# Nanobody substitutions against a secreted Rhodobacterales protein

The target is a secreted protein from Rhodobacterales, possibly a single domain of it.

Target sequence: MPQFHRTAAAFLAAATIAAASPAIGFAGELAEGDQVIELQEWRQMTEGRTVHYSLAGRHWGREYFHADRDSATFVSADGDCVTAPWVYADGVFCFSYTGMDCFRHVRRGDMLLALPLGDGAEQVIERITTEPLSCEPPLSS

Starting nanobody, numbered sequentially along the chain: DVQLVESGGGLVQPGGSLRLSCAASESIPSDIVMAWYRQGPGEQRELVAVIKSGIIPMYADSVKGRFTISRDNAKNMVYLLMSNLRPEDTAVYYCNRFLGTPWGQGTQVTVSS

Predicted complex (target, then binder):
């Protein structure tokens, strides 16, 4: 999930829950009780499927995880589209969308979340569906 | 216990090129993600590039198109080819497993006219 440039006000103060692992400048904020989704479980949930994200209750984007390679296609709510590879280590997924965007995926109660390691807001995974995504333009004829 | 040693840094003019090397004391499994990081003066260490066998390498936006990470499994080597260098690329460069510790000594790259 890329971190597109946003003018969202930096409201918060956050500051209270320090359950982060010793990260190299990439600290994801884990809340008490968060269950990190590791590679095998994530693949079982998402291979060949499209993950739908919201931010603060609004549609943020969709991300299709290709079944035959470690890559994903992201389409933002604004219609921006990018396909990029991803890599995984130690509970962290990094995507080469606009730069290098890294996330932990967690279960928090009944919710599924993508937690960015750098700046950015957590995103809610609303649903996972089967339609693929592509950035290729349709055939013109 | 794999040891990683960075080398190949030096002083170079803007627009120049350098190739950094990362020598591993033993083979690096193909499923291990390897990375180059850098830390400029007064800056936090930042991820520059990652490579995993069978996957197209990934780059930080600031170096994309100028730097190339590669891996030679037969020689237990990871490389970072840096082209069109700029003064802002001045940093100590580190090789490690992605998200790995501890850090080696790194290799200094200085881009200055």
């Amino acid at each position: 999930m890329p971190q597109f440039h946003r003018t969202a006000a930096a409201f918060l103060a956050a500051a209270t829950i320090a359950a982060a692992s010793p990260a190299i400048g990439f600290a994801g904020e884990l809340a008490e009780g968060d269950q990190v989704i590791e590679l095998q479980e994530w693949r079982q949930m998402t291979e060949g499927r499209t993950v739908h994200y919201s931010l603060a209750g609004r549609h943020w984007g969709r991300e299709y995880f290709h079944a035959d390679r470690d890559s994903a296609t992201f389409v933002s709510a604004d219609g921006d589209c990018v396909t990029a590879p991803w890599v995984y280590a130690d509970g962290v997924f990094c995507f080469s969308y606009t730069g290098m965007d890294c996330f932990r995926h967690v279960r928090r109660g009944d919710m599924l979340l993508a937690l960015p390691l750098g700046d950015g807001a957590e995103q809610v995974i609303e649903r996972i569906t089967t339609e693929p995504l592509s950035c290729e333009p349709p055939l013109s004829s | 216990d794999v040891q990683l040693v960075e080398s190949g840094g030096g002083l170079v003019q803007p627009g120049g090129s350098l190739r950094l090397s990362c020598a591993a004391s033993e083979s690096i499994p193909s499923d291990i993600v390897m990375a180059w990081y850098r830390q400029g003066p007064g800056e936090q260490r930042e991820l520059v590039a990652v490579i995993k066998s069978g996957i197209i390498p990934m780059y930080a936006d600031s170096v994309k198109g100028r730097f190339t990470i590669s891996r030679d499994n037969a020689k237990n080597m990871v490389y970072l080819l840096m082209s069109n260098l700029r003064p802002e690329d001045t940093a100590v460069y580190y090789c490690n497993r992605f998200l790995g510790t501890p850090w080696g000594q790194g290799t200094q790259v200085t881009v200055s006219s």

Every structure and outcome here reflects a model's prediction, and none comes from a bench measurement.

## The binder's CDR2 and CDR1

I55M vs. the starting design (predicted binding): a tie. This CDR2 substitution trades a branched hydrophobic side chain for a flexible one, but neither binder is placed reliably on the target, so there are no contacts to compare. The starting design remains the parent, the best design so far, on which each mutant is built.

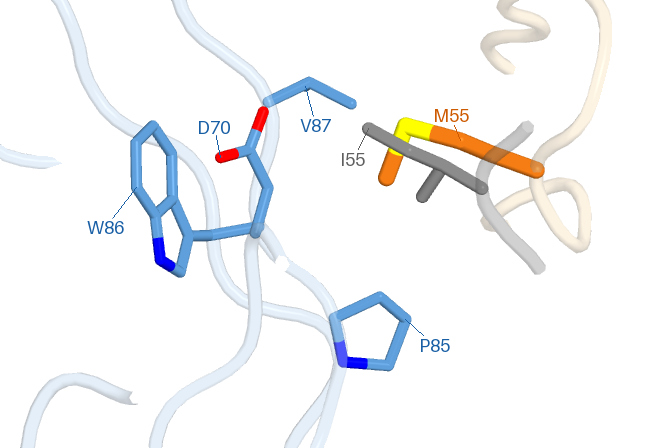
I55M near target Asp70, Pro85, Trp86 and Val87, with the old side chain gray, the new one orange and target residues blue. Each close-up shows one of several predicted models, with close polar atoms joined by dashes; the description keeps to bonds found in a majority of the models.

Computationally, the binder carrying I55T/Y59F binds comparably to the parent. CDR2 gains a hydroxyl at position 55 and loses one at 59, and the pose remains uncertain. Neither substitution is kept.

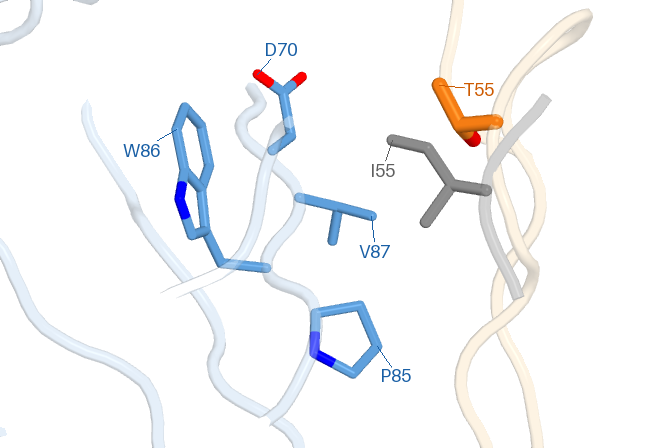
I55T, shown with target Asp70, Pro85, Trp86 and Val87.

According to the prediction, the I56G mutant binds no differently from the parent. Gly56 makes no consistent contact with the target, and the parent's pose is too uncertain to show what the isoleucine does. Ile56 stays.

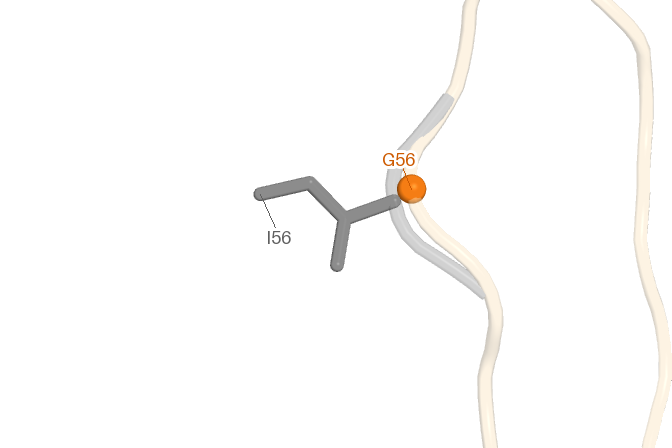
I56G, with no target residue near enough to draw.

V33L vs. the parent (predicted binding): advantage to the parent. Leucine lengthens this CDR1 side chain by one carbon, but with neither binder reliably docked, no contact explains the loss. Val33 stays.

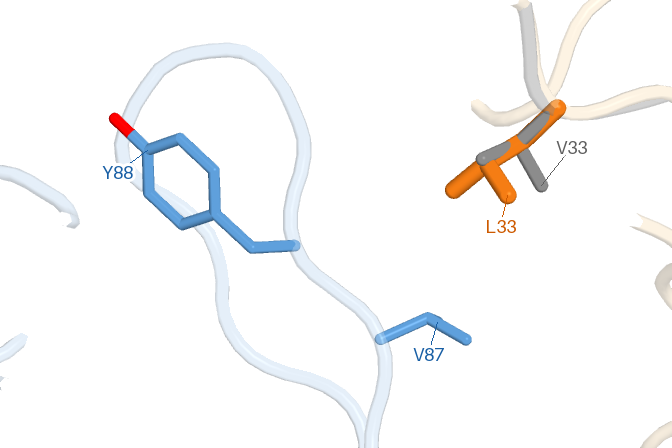
V33L, shown with target Val87 and Tyr88.

Computationally, the V50I mutant binds far more favorably than the parent. An uncertain placement gives way to a defined one, with Ile50 of CDR2 resting against target Cys94 and Met100. Both are sulfur-containing, largely nonpolar residues, and the extra methyl group plausibly helps fill the space beside them. This mutant becomes the parent.

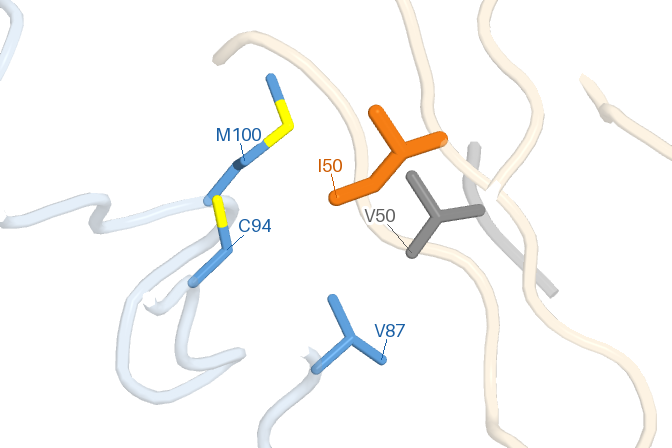
V50I, shown with target Val87, Cys94 and Met100.

## Binder positions 58 and 99

The prediction has M58F/L99D binding much worse than the parent. In the parent, Met58 of CDR2 lies across target Trp86, Val87, Cys94, Phe95, Ser96 and Met100, while Leu99 of CDR3 meets target Val92. The mutant has no dependable pose. A rigid ring may fit poorly where methionine bends, and a carboxylate may be unwelcome beside a valine, but the two effects cannot be separated. Both substitutions are dropped.

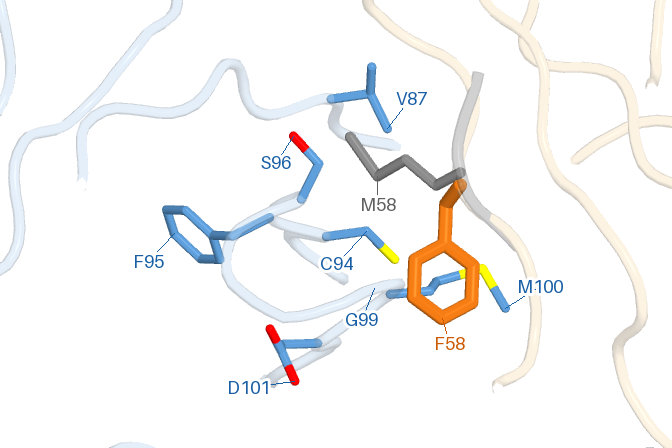
M58F, overlaid on the parent's pose, with target Val87, Cys94, Phe95, Ser96 and Met100.

L99A vs. the parent (predicted binding): the parent comes out ahead. Where leucine packs against target Val92, alanine only grazes Ala89, Asp90 and Val92. The binder shifts, bringing its Phe98 onto target Ala89 but separating its Val33 from target Val87 and its Met58 from target Trp86. A lone methyl seems too small to hold this patch, and the mutant is set aside.

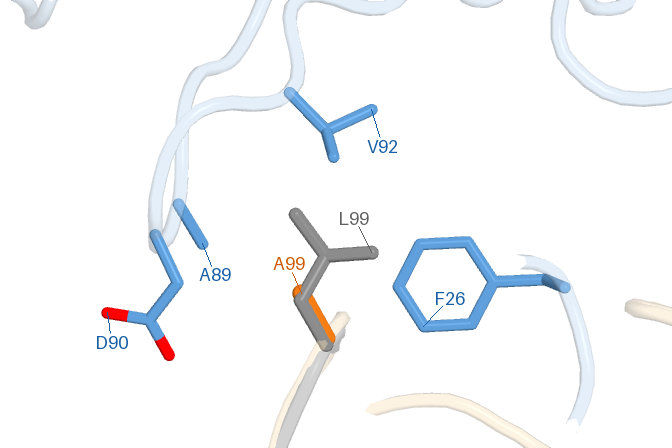
L99A, shown with target Phe26, Ala89, Asp90 and Val92.

Computationally, the binder carrying L99P compares favorably with the parent. Proline extends leucine's contact with target Val92 to include Ala89 and Asp90. The pose moves: binder Val33 switches from target Val87 to Ala89, binder Lys52 leaves target Val87, and binder Ile55 leaves target Pro85. The compact ring may suit this surface while also stiffening CDR3. V50I/L99P is the new parent.

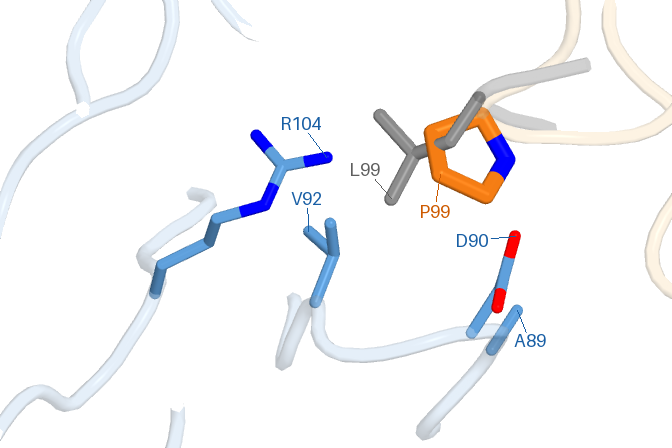
L99P, shown with target Ala89, Asp90, Val92 and Arg104.

## CDR2 and CDR3 along the target's strands

According to the prediction, I55D binds about as well as the parent. Ile55 sits against target Val87, which aspartate merely brushes, and binder Phe98 picks up target Ala89. Tolerance of a charge suggests that position 55 is peripheral and partly exposed to water. The parent is unchanged.

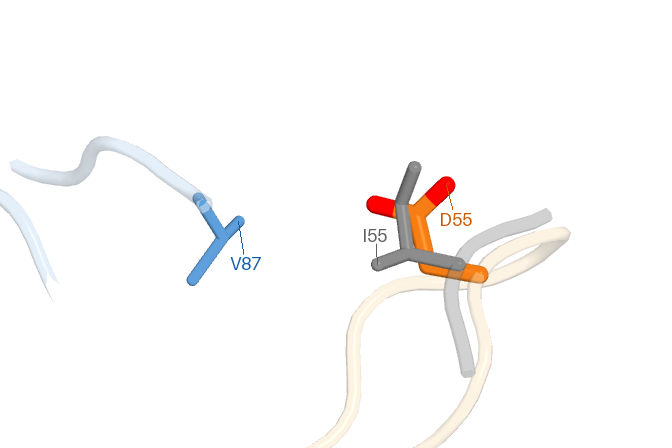
I55D, shown with target Val87.

M58V vs. the parent (predicted binding): a large advantage to the parent. Met58 spans target Trp86, Val87, Cys94, Ser96 and Met100, whereas with valine the binder can no longer be placed reliably. A short, branched side chain probably cannot cover the same surface. This single substitution shows how much the model depends on Met58, which stays.

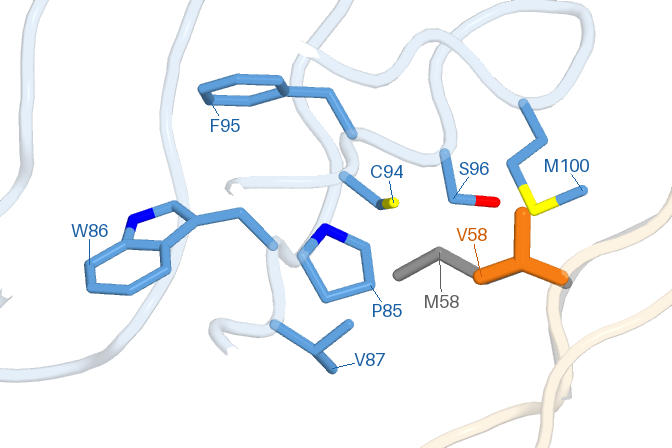
M58V, overlaid on the parent's pose, with target Trp86, Val87, Cys94, Ser96 and Met100.

Computationally, F98L/P99S binds far less favorably than the parent. Binder Phe98 reaches target Val92, Cys94 and Leu117, and leucine keeps Val92 and Cys94 but loses Leu117. Serine replaces proline's close packing on target Ala89, Asp90 and Val92 with glancing contacts to those residues and Arg104. Both substitutions thin the nonpolar face of CDR3, so either or both could be responsible. Neither is kept.

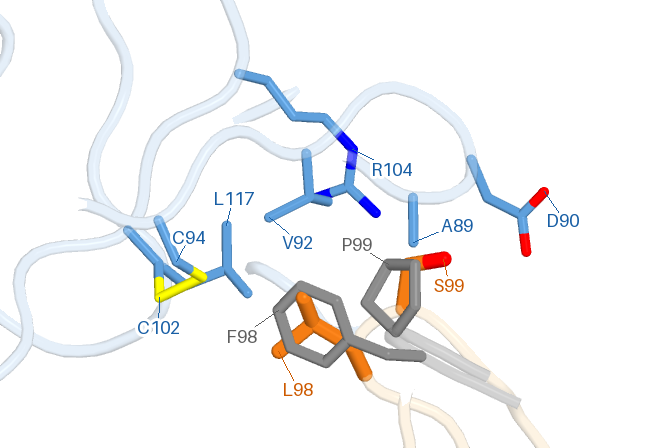
F98L/P99S, shown with target Ala89, Asp90, Val92, Cys94, Arg104 and Leu117.

The I50V/P99M mutant is predicted to bind worse than the parent. Valine keeps Ile50's contact with target Met100 but loses Cys94, while binder Met99 meets the same target residues as proline: Ala89, Asp90 and Val92. The pose shifts, restoring the older contacts of binder Val33 and Lys52 with target Val87 and of binder Ile55 with target Pro85, as Val33 leaves target Ala89. The loss fits the earlier benefit of Ile50, though removing proline may also contribute. The parent stands.

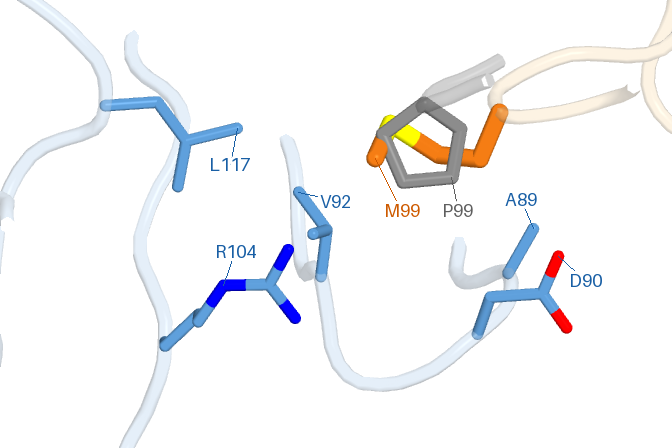
P99M, shown with target Ala89, Asp90, Val92, Arg104 and Leu117.

## Binder positions 56, 59 and 100

I56L vs. the parent (predicted binding): a tie. Neither isomer stays in contact with the target, which probably explains the indifference. Binder Phe98 again gains target Ala89, to no clear benefit, and the parent is retained.

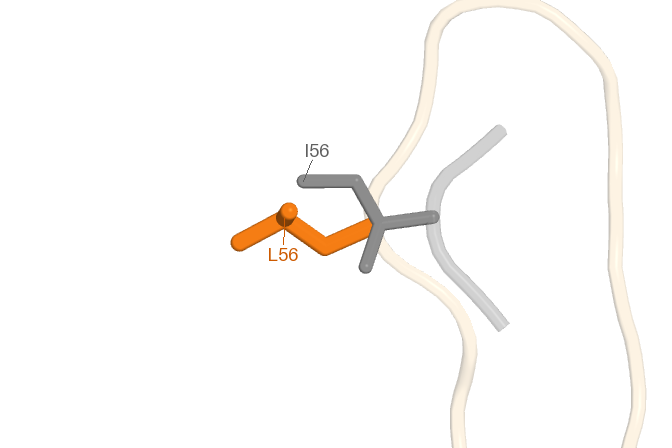
I56L, with no target residue near enough to draw.

Computationally, Y59T binds on a par with the parent. Binder Tyr59 forms a backbone-to-backbone hydrogen bond with target Met100. With threonine the pose shifts, leaving only light contact with target Gly99 and Met100. The tie suggests that neither the ring nor that bond is decisive. Tyr59 stays.

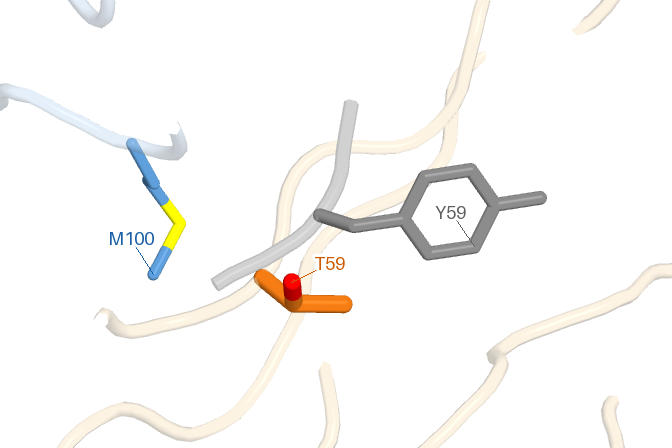
Y59T, shown with target Met100.

According to the prediction, I56L/G100D binds better than the parent. Position 56 remains away from the target. In CDR3, Gly100 has no lasting target contact, whereas binder Asp100 comes near target Asp90, a pairing that should repel. The pose shifts and binder Phe98 meets target Ala89, but that contact also appears in mutants that tie or lose. Since I56L alone is neutral, the gain points to G100D, by itself or with Leu56, although the contacts do not explain it. Both substitutions are carried forward.

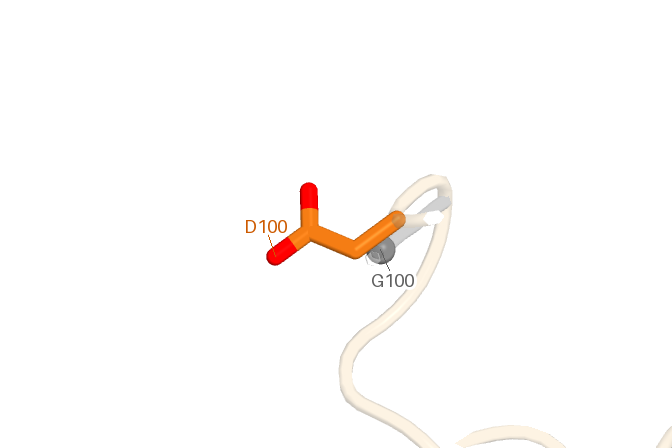
G100D, with no target residue near enough to draw.

## What the target wants

The best design is V50I/I56L/L99P/G100D. It has a confidently modelled interface and is predicted to bind far better than the starting nanobody.

Final sequence: DVQLVESGGGLVQPGGSLRLSCAASESIPSDIVMAWYRQGPGEQRELVAIIKSGILPMYADSVKGRFTISRDNAKNMVYLLMSNLRPEDTAVYYCNRFPDTPWGQGTQVTVSS

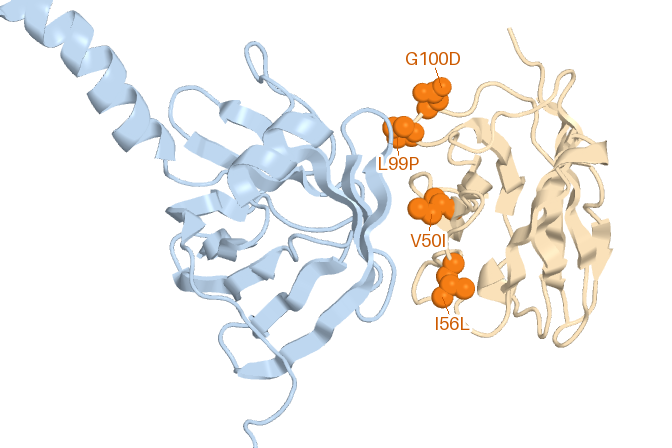
The final complex, with the target pale blue, the binder pale orange and side chains that differ from the start as orange spheres.

The predictions favor close nonpolar packing over the target's strands and neighboring Met100. On the binder, that means isoleucine at position 50 against target Cys94 and Met100, and a long, flexible methionine at 58 reaching from target Trp86 and Val87 to Cys94, Ser96 and Met100. In CDR3, proline is the preferred residue at 99, against target Ala89, Asp90 and Val92. The broad ring of binder Phe98 covers target Ala89, Val92, Cys94 and Leu117, though its contribution is never isolated.

Around this core, binder Val33 meets target Ala89 and framework Leu47 meets target Met100. Binder Arg97 forms a salt bridge with target Asp90, and framework Lys64 hydrogen-bonds to the backbone of target Thr98. Leu47, Lys64 and Arg97 are untested by substitution.

Binder positions 55, 56 and 59 tolerate the changes tried. Asp100 accompanies a predicted gain, but offers no general case for pairing like charges. The predictions argue against valine at 50 or 58, alanine at 99 and, in the starting background, leucine at 33. Phenylalanine at 58, leucine at 98, and aspartate, serine or methionine at 99 appear only in losing double mutants, so they warrant caution without individual blame.